Side-chain swaps in a minibinder designed against a Komagataeibacter DUF930 protein

The starting design was a 74-residue minibinder directed at a DUF930 domain-containing protein from Komagataeibacter. All structures and binding effects described here were computed with a model, and none was measured.

Target sequence: MNAMRCLCAGLGLLAMLRPACGAPVVAGPSPAERRIIDRQISRIADPATRRAVQGQDMAWQMTTFLCENAARAVLVRMGSQPHRFFLQDAGPGSQVVASAALVSGRGQFLRAGNGIEWVGFTWACHLDPATGHVVRLDVTPTGPVQAGP

Starting binder sequence: MAKELKKKLLKVAKEIKKKYGAEVERKKGEVIIKVSEDKWLYAAKDLEKIGISKFEVMLEDGNVIIRIPLFSLP

The binder's third strand lay along the target, with backbone hydrogen bonds from F55 to target R84 and from L59 to target Q108. Binder W40 and V57 rested on target L110 and W118, while binder M58, I65 and R67 gathered around target F86. From a loop near the binder's C terminus, F71 reached a largely hydrophobic patch among the target's helices. Salt bridges included binder K6 with target D46 and binder E48 with target R84. Each mutant was made from, and compared with, the best design so far, called the parent sequence.

Mutant 1. In I65V/F71V, two hydrophobic binder residues were made smaller. I65, on the fourth strand, had touched target F86, and F71 had nestled against target I44, V53, W60, T64 and F65. Predicted affinity fell sharply, and the starting design remained the parent sequence. The model could not place the mutant reliably on the target. Valine probably filled too little of the space occupied by the phenyl ring, although the shortening at position 65 may also have contributed.

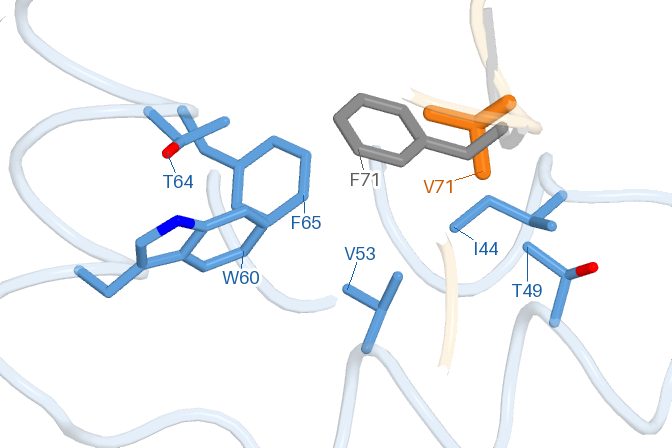
F71V overlaid on the parent pose near target I44, V53, W60, T64 and F65, with the old side chain in gray, the new one in orange and target residues in blue. Each close-up shows one of several predicted models, with close polar atoms joined by dashes; the text follows the consensus of the predictions, so the two can differ.

Mutant 2. L70D put a negative charge on a loop position where leucine had only grazed target T49. The swap was predicted to be severely damaging and was dropped. No dependable bound arrangement emerged. So slight an original contact does not explain the loss, but aspartate may have been repelled by nearby target D46 or may have disturbed the loop carrying binder F71.

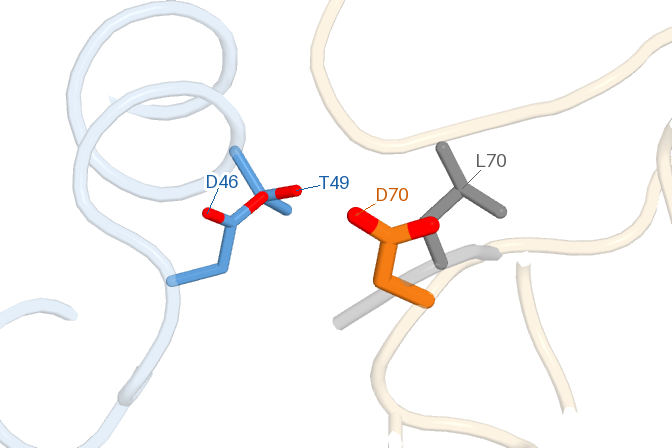
L70D overlaid on the parent pose, beside target D46 and T49.

Mutant 3. E48Y replaced the glutamate on the binder's second helix that formed a salt bridge with target R84. This mutant was a far poorer predicted binder, and E48 was retained. Its position on the target was uncertain. Tyrosine is bulkier and neutral, so it presumably could not replace the charge pairing with an arginine that also lay against the binder's third strand.

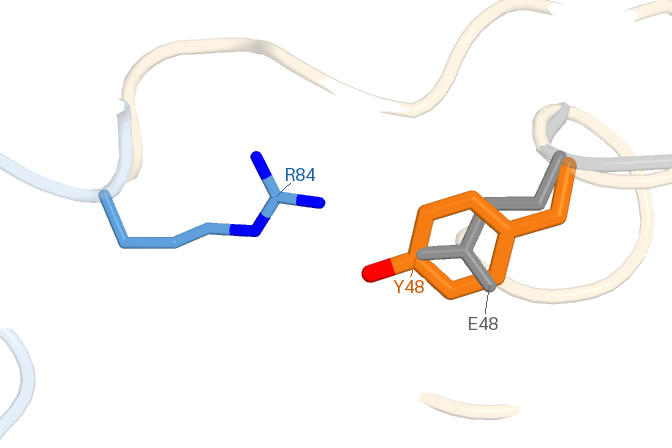
E48Y and target R84, shown in the parent pose.

Mutant 4. L59I exchanged a third-strand leucine for its isomer. L59 had lain against target W118, V145 and A147 while its backbone bonded to target Q108. The mutant was predicted to bind much more weakly and was set aside. The model found no convincing complex. Since size and hydrophobicity were essentially unchanged, shape was the likely cause: isoleucine branches next to the backbone, where it may have crowded the approach to the target.

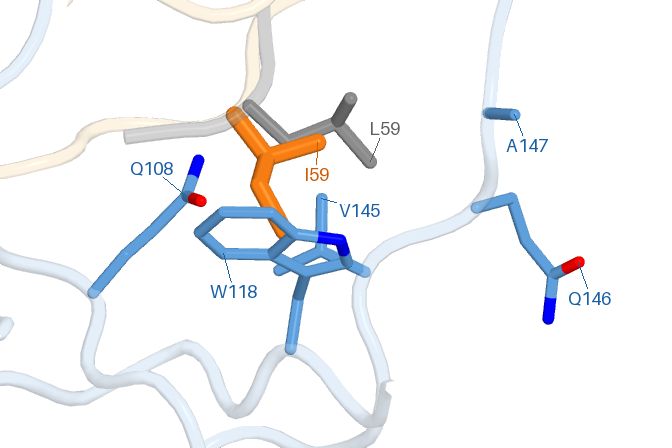
L59I superimposed on the parent pose among target Q108, W118, V145, Q146 and A147.

Mutant 5. L59W placed a large aromatic side chain at the same site, where leucine had met target W118, V145 and A147. Predicted affinity dropped steeply, leaving the parent sequence unchanged. There was no trustworthy structure from which to read new contacts. A rigid indole may have been too broad for the space beside target W118.

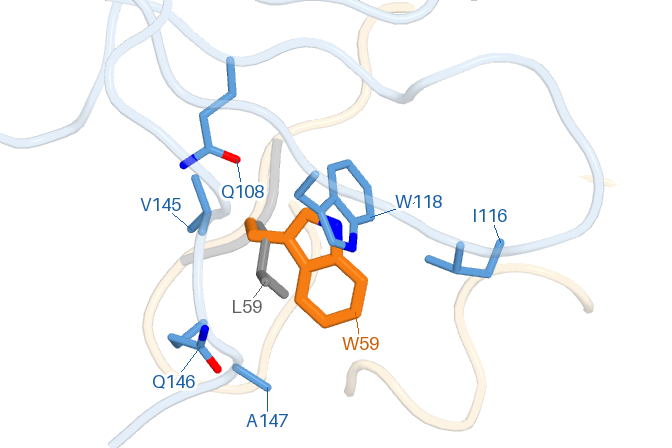
L59W superimposed on the parent pose, with target Q108, I116, W118, V145, Q146 and A147.

Mutant 6. E56D/D61V shortened one acidic residue and made another hydrophobic. On the third strand, E56 had touched target H83, F85 and F86, hydrogen-bonded to the backbone of target R84 and F85, and paired with target R72, while sitting close to the like charge of target E68. Loop residue D61 had no steady target contact. The pair was predicted to bind far worse and was discarded. The binding mode was left unresolved. Aspartate may have kept the repulsion while losing glutamate's reach, or valine may have strained the loop.

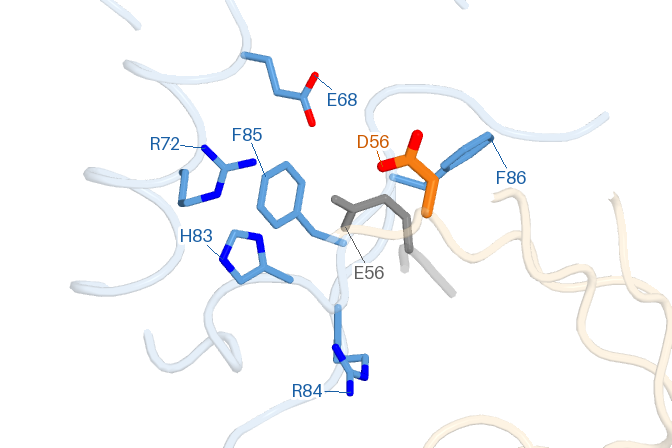
E56D with target E68, R72, H83, R84, F85 and F86.

Mutant 7. L59R/L70V changed the leucine lying on target W118, V145 and A147, along with the one that brushed target T49. Predicted affinity rose, and this mutant became the parent sequence. R59 preserved the leucine's packing and its backbone bond to target Q108, and added a hydrogen bond to the backbone of target V145. V70 remained marginal to the interface, while binder K6 gained a hydrogen bond to target T49. Arginine's slender, flexible stem plausibly fitted where isoleucine and tryptophan had not, with its polar tip reaching the target backbone. Neither swap was tested alone, so the credit could not be assigned.

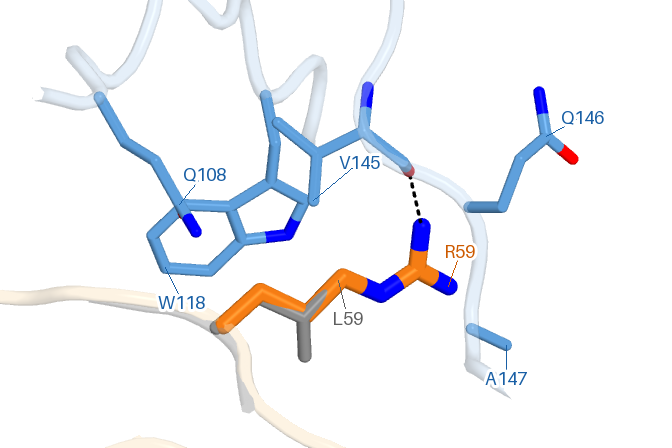
L59R with target Q108, W118, V145, Q146 and A147.

Mutant 8. E56Q/D61N converted two acids to their amides. In the current parent sequence, binder E56 touched target F85 and F86 and was still close to target E68, while binder D61 barely reached target G148. The combination was predicted to be advantageous, and both swaps were carried forward. Binder Q56 hydrogen-bonded to target E68 and stayed against target F85, whereas N61 only skimmed target A147, G148 and P149. Turning a repulsion into a hydrogen bond without shortening the side chain was the likeliest explanation, though a contribution from D61N could not be excluded.

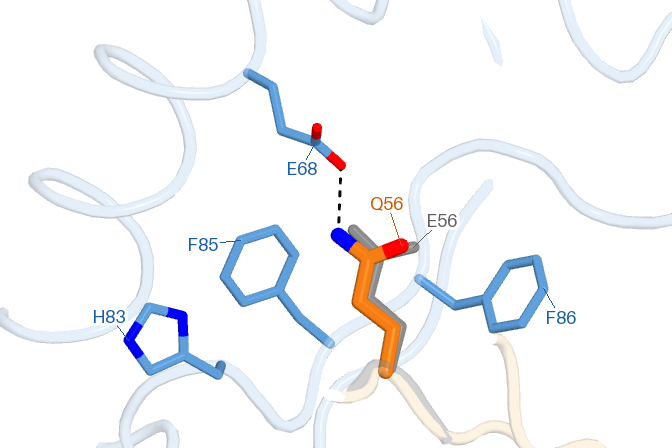
E56Q with target E68, H83, F85 and F86.

Mutant 9. E37S shortened a loop glutamate that, in the parent sequence, accepted a hydrogen bond from target W118. The result was a much poorer predicted binder, so E37 stayed. Serine made no steady target contact, and the binder shifted. Binder R59 lost its bond to the backbone of target V145 and its contact with target Q146, and binder E30 left target W60. The longer glutamate had apparently helped to hold the whole binder in position.

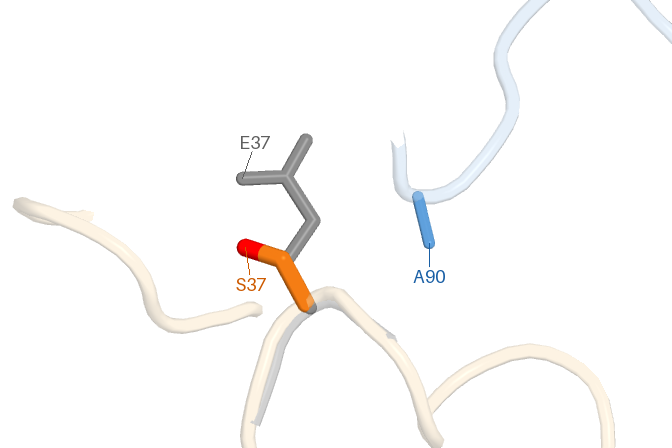
E37S and target A90, with the parent binder overlaid on the mutant's pose.

Mutant 10. R67I/F71Y removed a charge and added a hydroxyl. R67, on the fourth strand, had formed a salt bridge with target E68 and leaned on target F86, and F71 had occupied the patch around target V53 and W60. These swaps were predicted to be highly damaging and were not kept. The model did not settle on a bound structure. Losing a positive charge beside an acidic target residue and pushing a polar group into a hydrophobic site were both plausible causes.

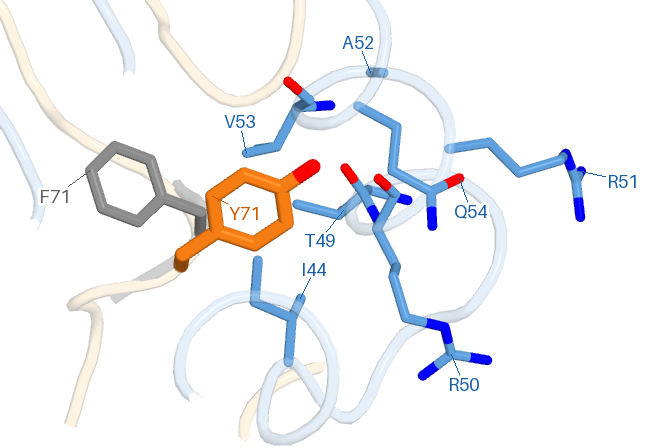
F71Y overlaid on the parent pose, near target I44, T49, R50, R51, A52, V53 and Q54.

Mutant 11. I65M/R67D altered both fourth-strand residues that contacted target F86, including the arginine paired with target E68. A large fall in predicted affinity followed, and the parent sequence stood. The mutant could not be docked with confidence. Aspartate would have set a negative charge near target E68, a likely source of repulsion, but the effect of the methionine could not be separated from this.

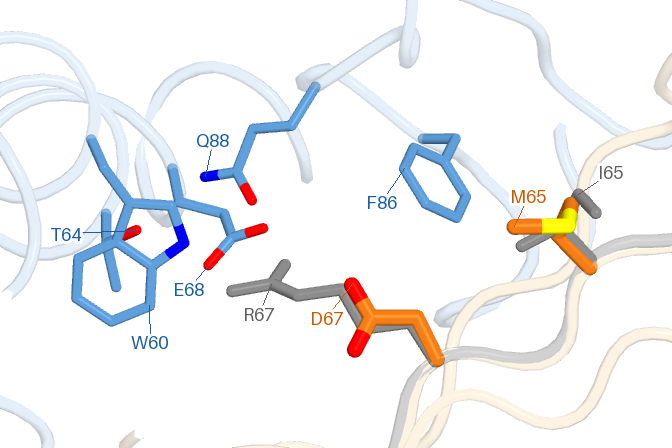
R67D and I65M overlaid on the parent pose, with target W60, T64, E68, F86 and Q88.

Mutant 12. E30R reversed the charge of a second-strand residue that rested on target W60. The mutant was predicted to bind more tightly and was adopted as the parent sequence. R30 stayed on target W60 and formed a salt bridge with target D89. Binder K28 now engaged the same two residues, giving up its backbone bond to target Q56. Binder V57 gained contact with target L110, while binder K6 lost its bond to target T49 and binder M58 left target D89. Arginine probably suited the site because it could both lie on an aromatic ring and complement the neighboring acid.

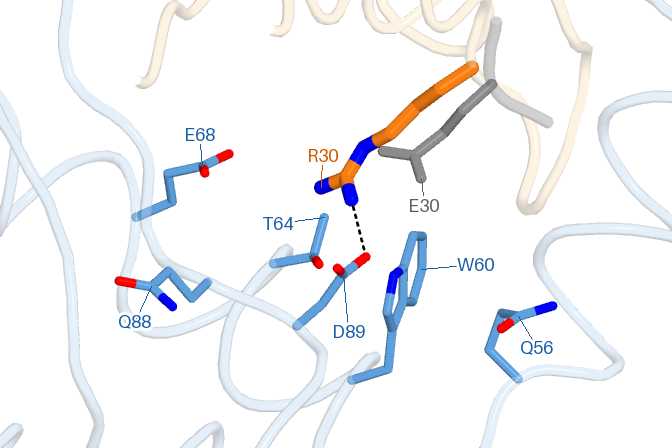
E30R with target Q56, W60, T64, E68, Q88 and D89.

Mutant 13. K28R exchanged one basic residue for another in a binder loop, where lysine had touched target Q56 and W60 and paired with target D89. The swap was predicted to be tolerated, with essentially no change, and the parent sequence kept K28. R28 maintained those contacts and added hydrogen bonds to target Q56 and the backbone of target D89. These brought no evident benefit, suggesting that either long, positive side chain met the needs of the site.

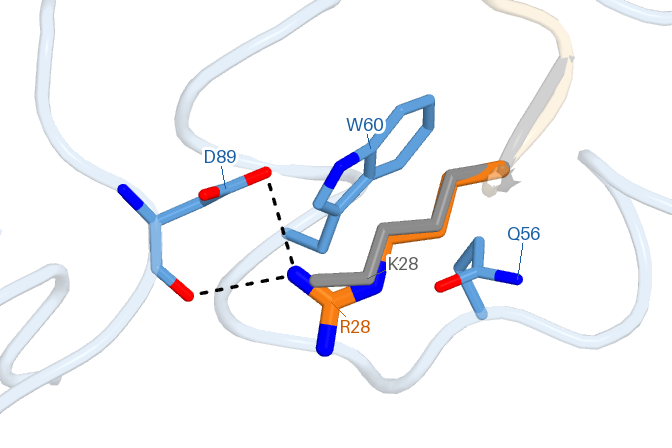
K28R with target Q56, W60 and D89.

Mutant 14. K28S/R30V substituted short, neutral residues for the two basic ones that lay on target W60 and paired with target D89. This mutant was predicted to bind far more weakly and was not taken further. S28 touched target Q56 and bonded to it through the backbone, V30 scarcely reached target W60, and both salt bridges disappeared. Elsewhere, binder I65 left target F86, binder M58 moved from target Q88 to D89, and binder R67 lost a bond to the backbone of target L87, although binder K6 regained target T49. The combined loss of charge and reach probably loosened this side of the interface.

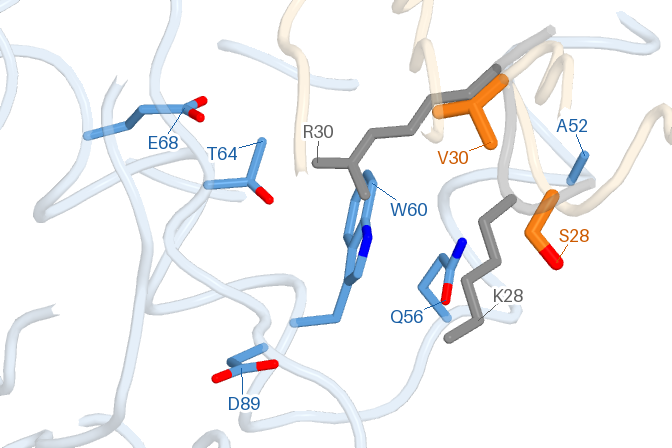
K28S and R30V with target A52, Q56, W60, T64, E68 and D89.

Mutant 15. R30E/F71M restored glutamate in place of the arginine that engaged target W60 and D89, and put methionine where the phenyl ring had met the target's helices. Predicted affinity fell greatly, and both swaps were rejected. No reliable complex was obtained. Mutant 8 differed from this sequence only in having F71 and had been placed on the target, which implicated F71M. A flexible methionine apparently could not substitute for the flat, rigid ring.

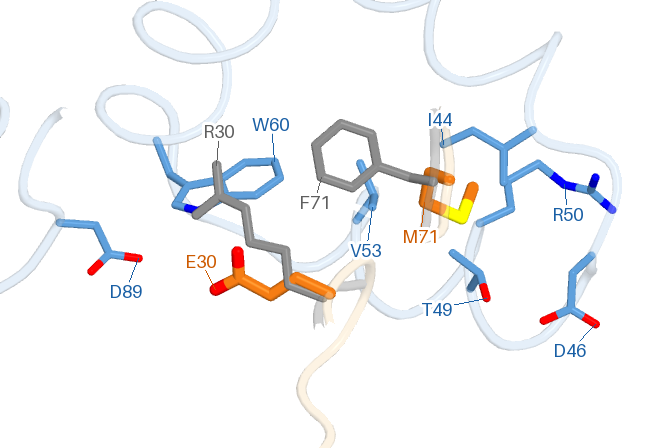
F71M and R30E overlaid on the parent pose, with target I44, D46, T49, R50, V53, W60 and D89.

Mutant 16. E48W/M58I replaced the salt-bridge partner of target R84 and a third-strand methionine that lay across target F86, Q88 and Q108. The pair was predicted to bind much worse and was abandoned. Its placement on the target was indeterminate. As with E48Y, an aromatic residue had displaced the charge, which might have been enough to account for the result. The separate effect of M58I remained unknown.

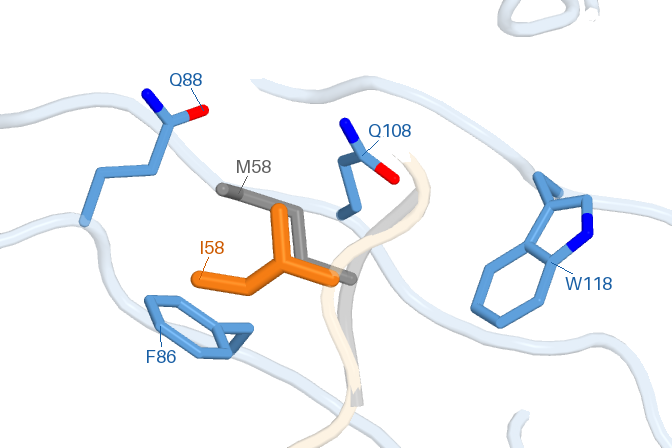
M58I overlaid on the parent pose, with target F86, Q88, Q108 and W118.

The best design was mutant 12, which carried E30R/E56Q/L59R/D61N/L70V. It had a confidently modelled interface and was a far better predicted binder than the starting design.

Final binder sequence: MAKELKKKLLKVAKEIKKKYGAEVERKKGRVIIKVSEDKWLYAAKDLEKIGISKFQVMRENGNVIIRIPVFSLP

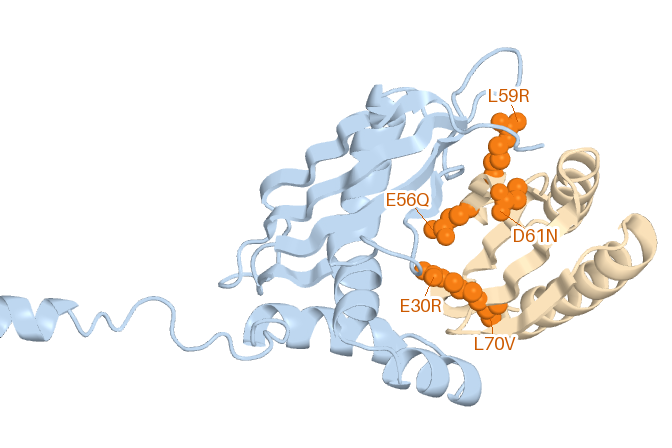
The final complex, with the target in pale blue, the binder in pale orange and the side chains that differ from the start as orange spheres.

The predictions favored a binder that laid a strand along target R84 and Q108, with hydrophobic side chains covering target F86, L110 and W118, and phenylalanine at binder position 71 against the patch formed by target I44, V53, W60, T64 and F65. Around this core, they favored long basic residues at binder positions 28 and 30 for target W60 and D89, and retention of R67 near the target's acidic residues. Glutamate was preferred at binder position 48 for target R84 and at position 37 for target W118. Glutamine at binder position 56, facing target E68, and a slender, flexible arginine at position 59 were also favored, although each arrived with a second swap.

The predictions argued against isoleucine or tryptophan at binder position 59, an aromatic residue at 48, aspartate at 70 and shortening of the polar side chains that reached the target. With less certainty, they disfavored acidic residues facing target E68 or D89 and any of the tested replacements for binder F71.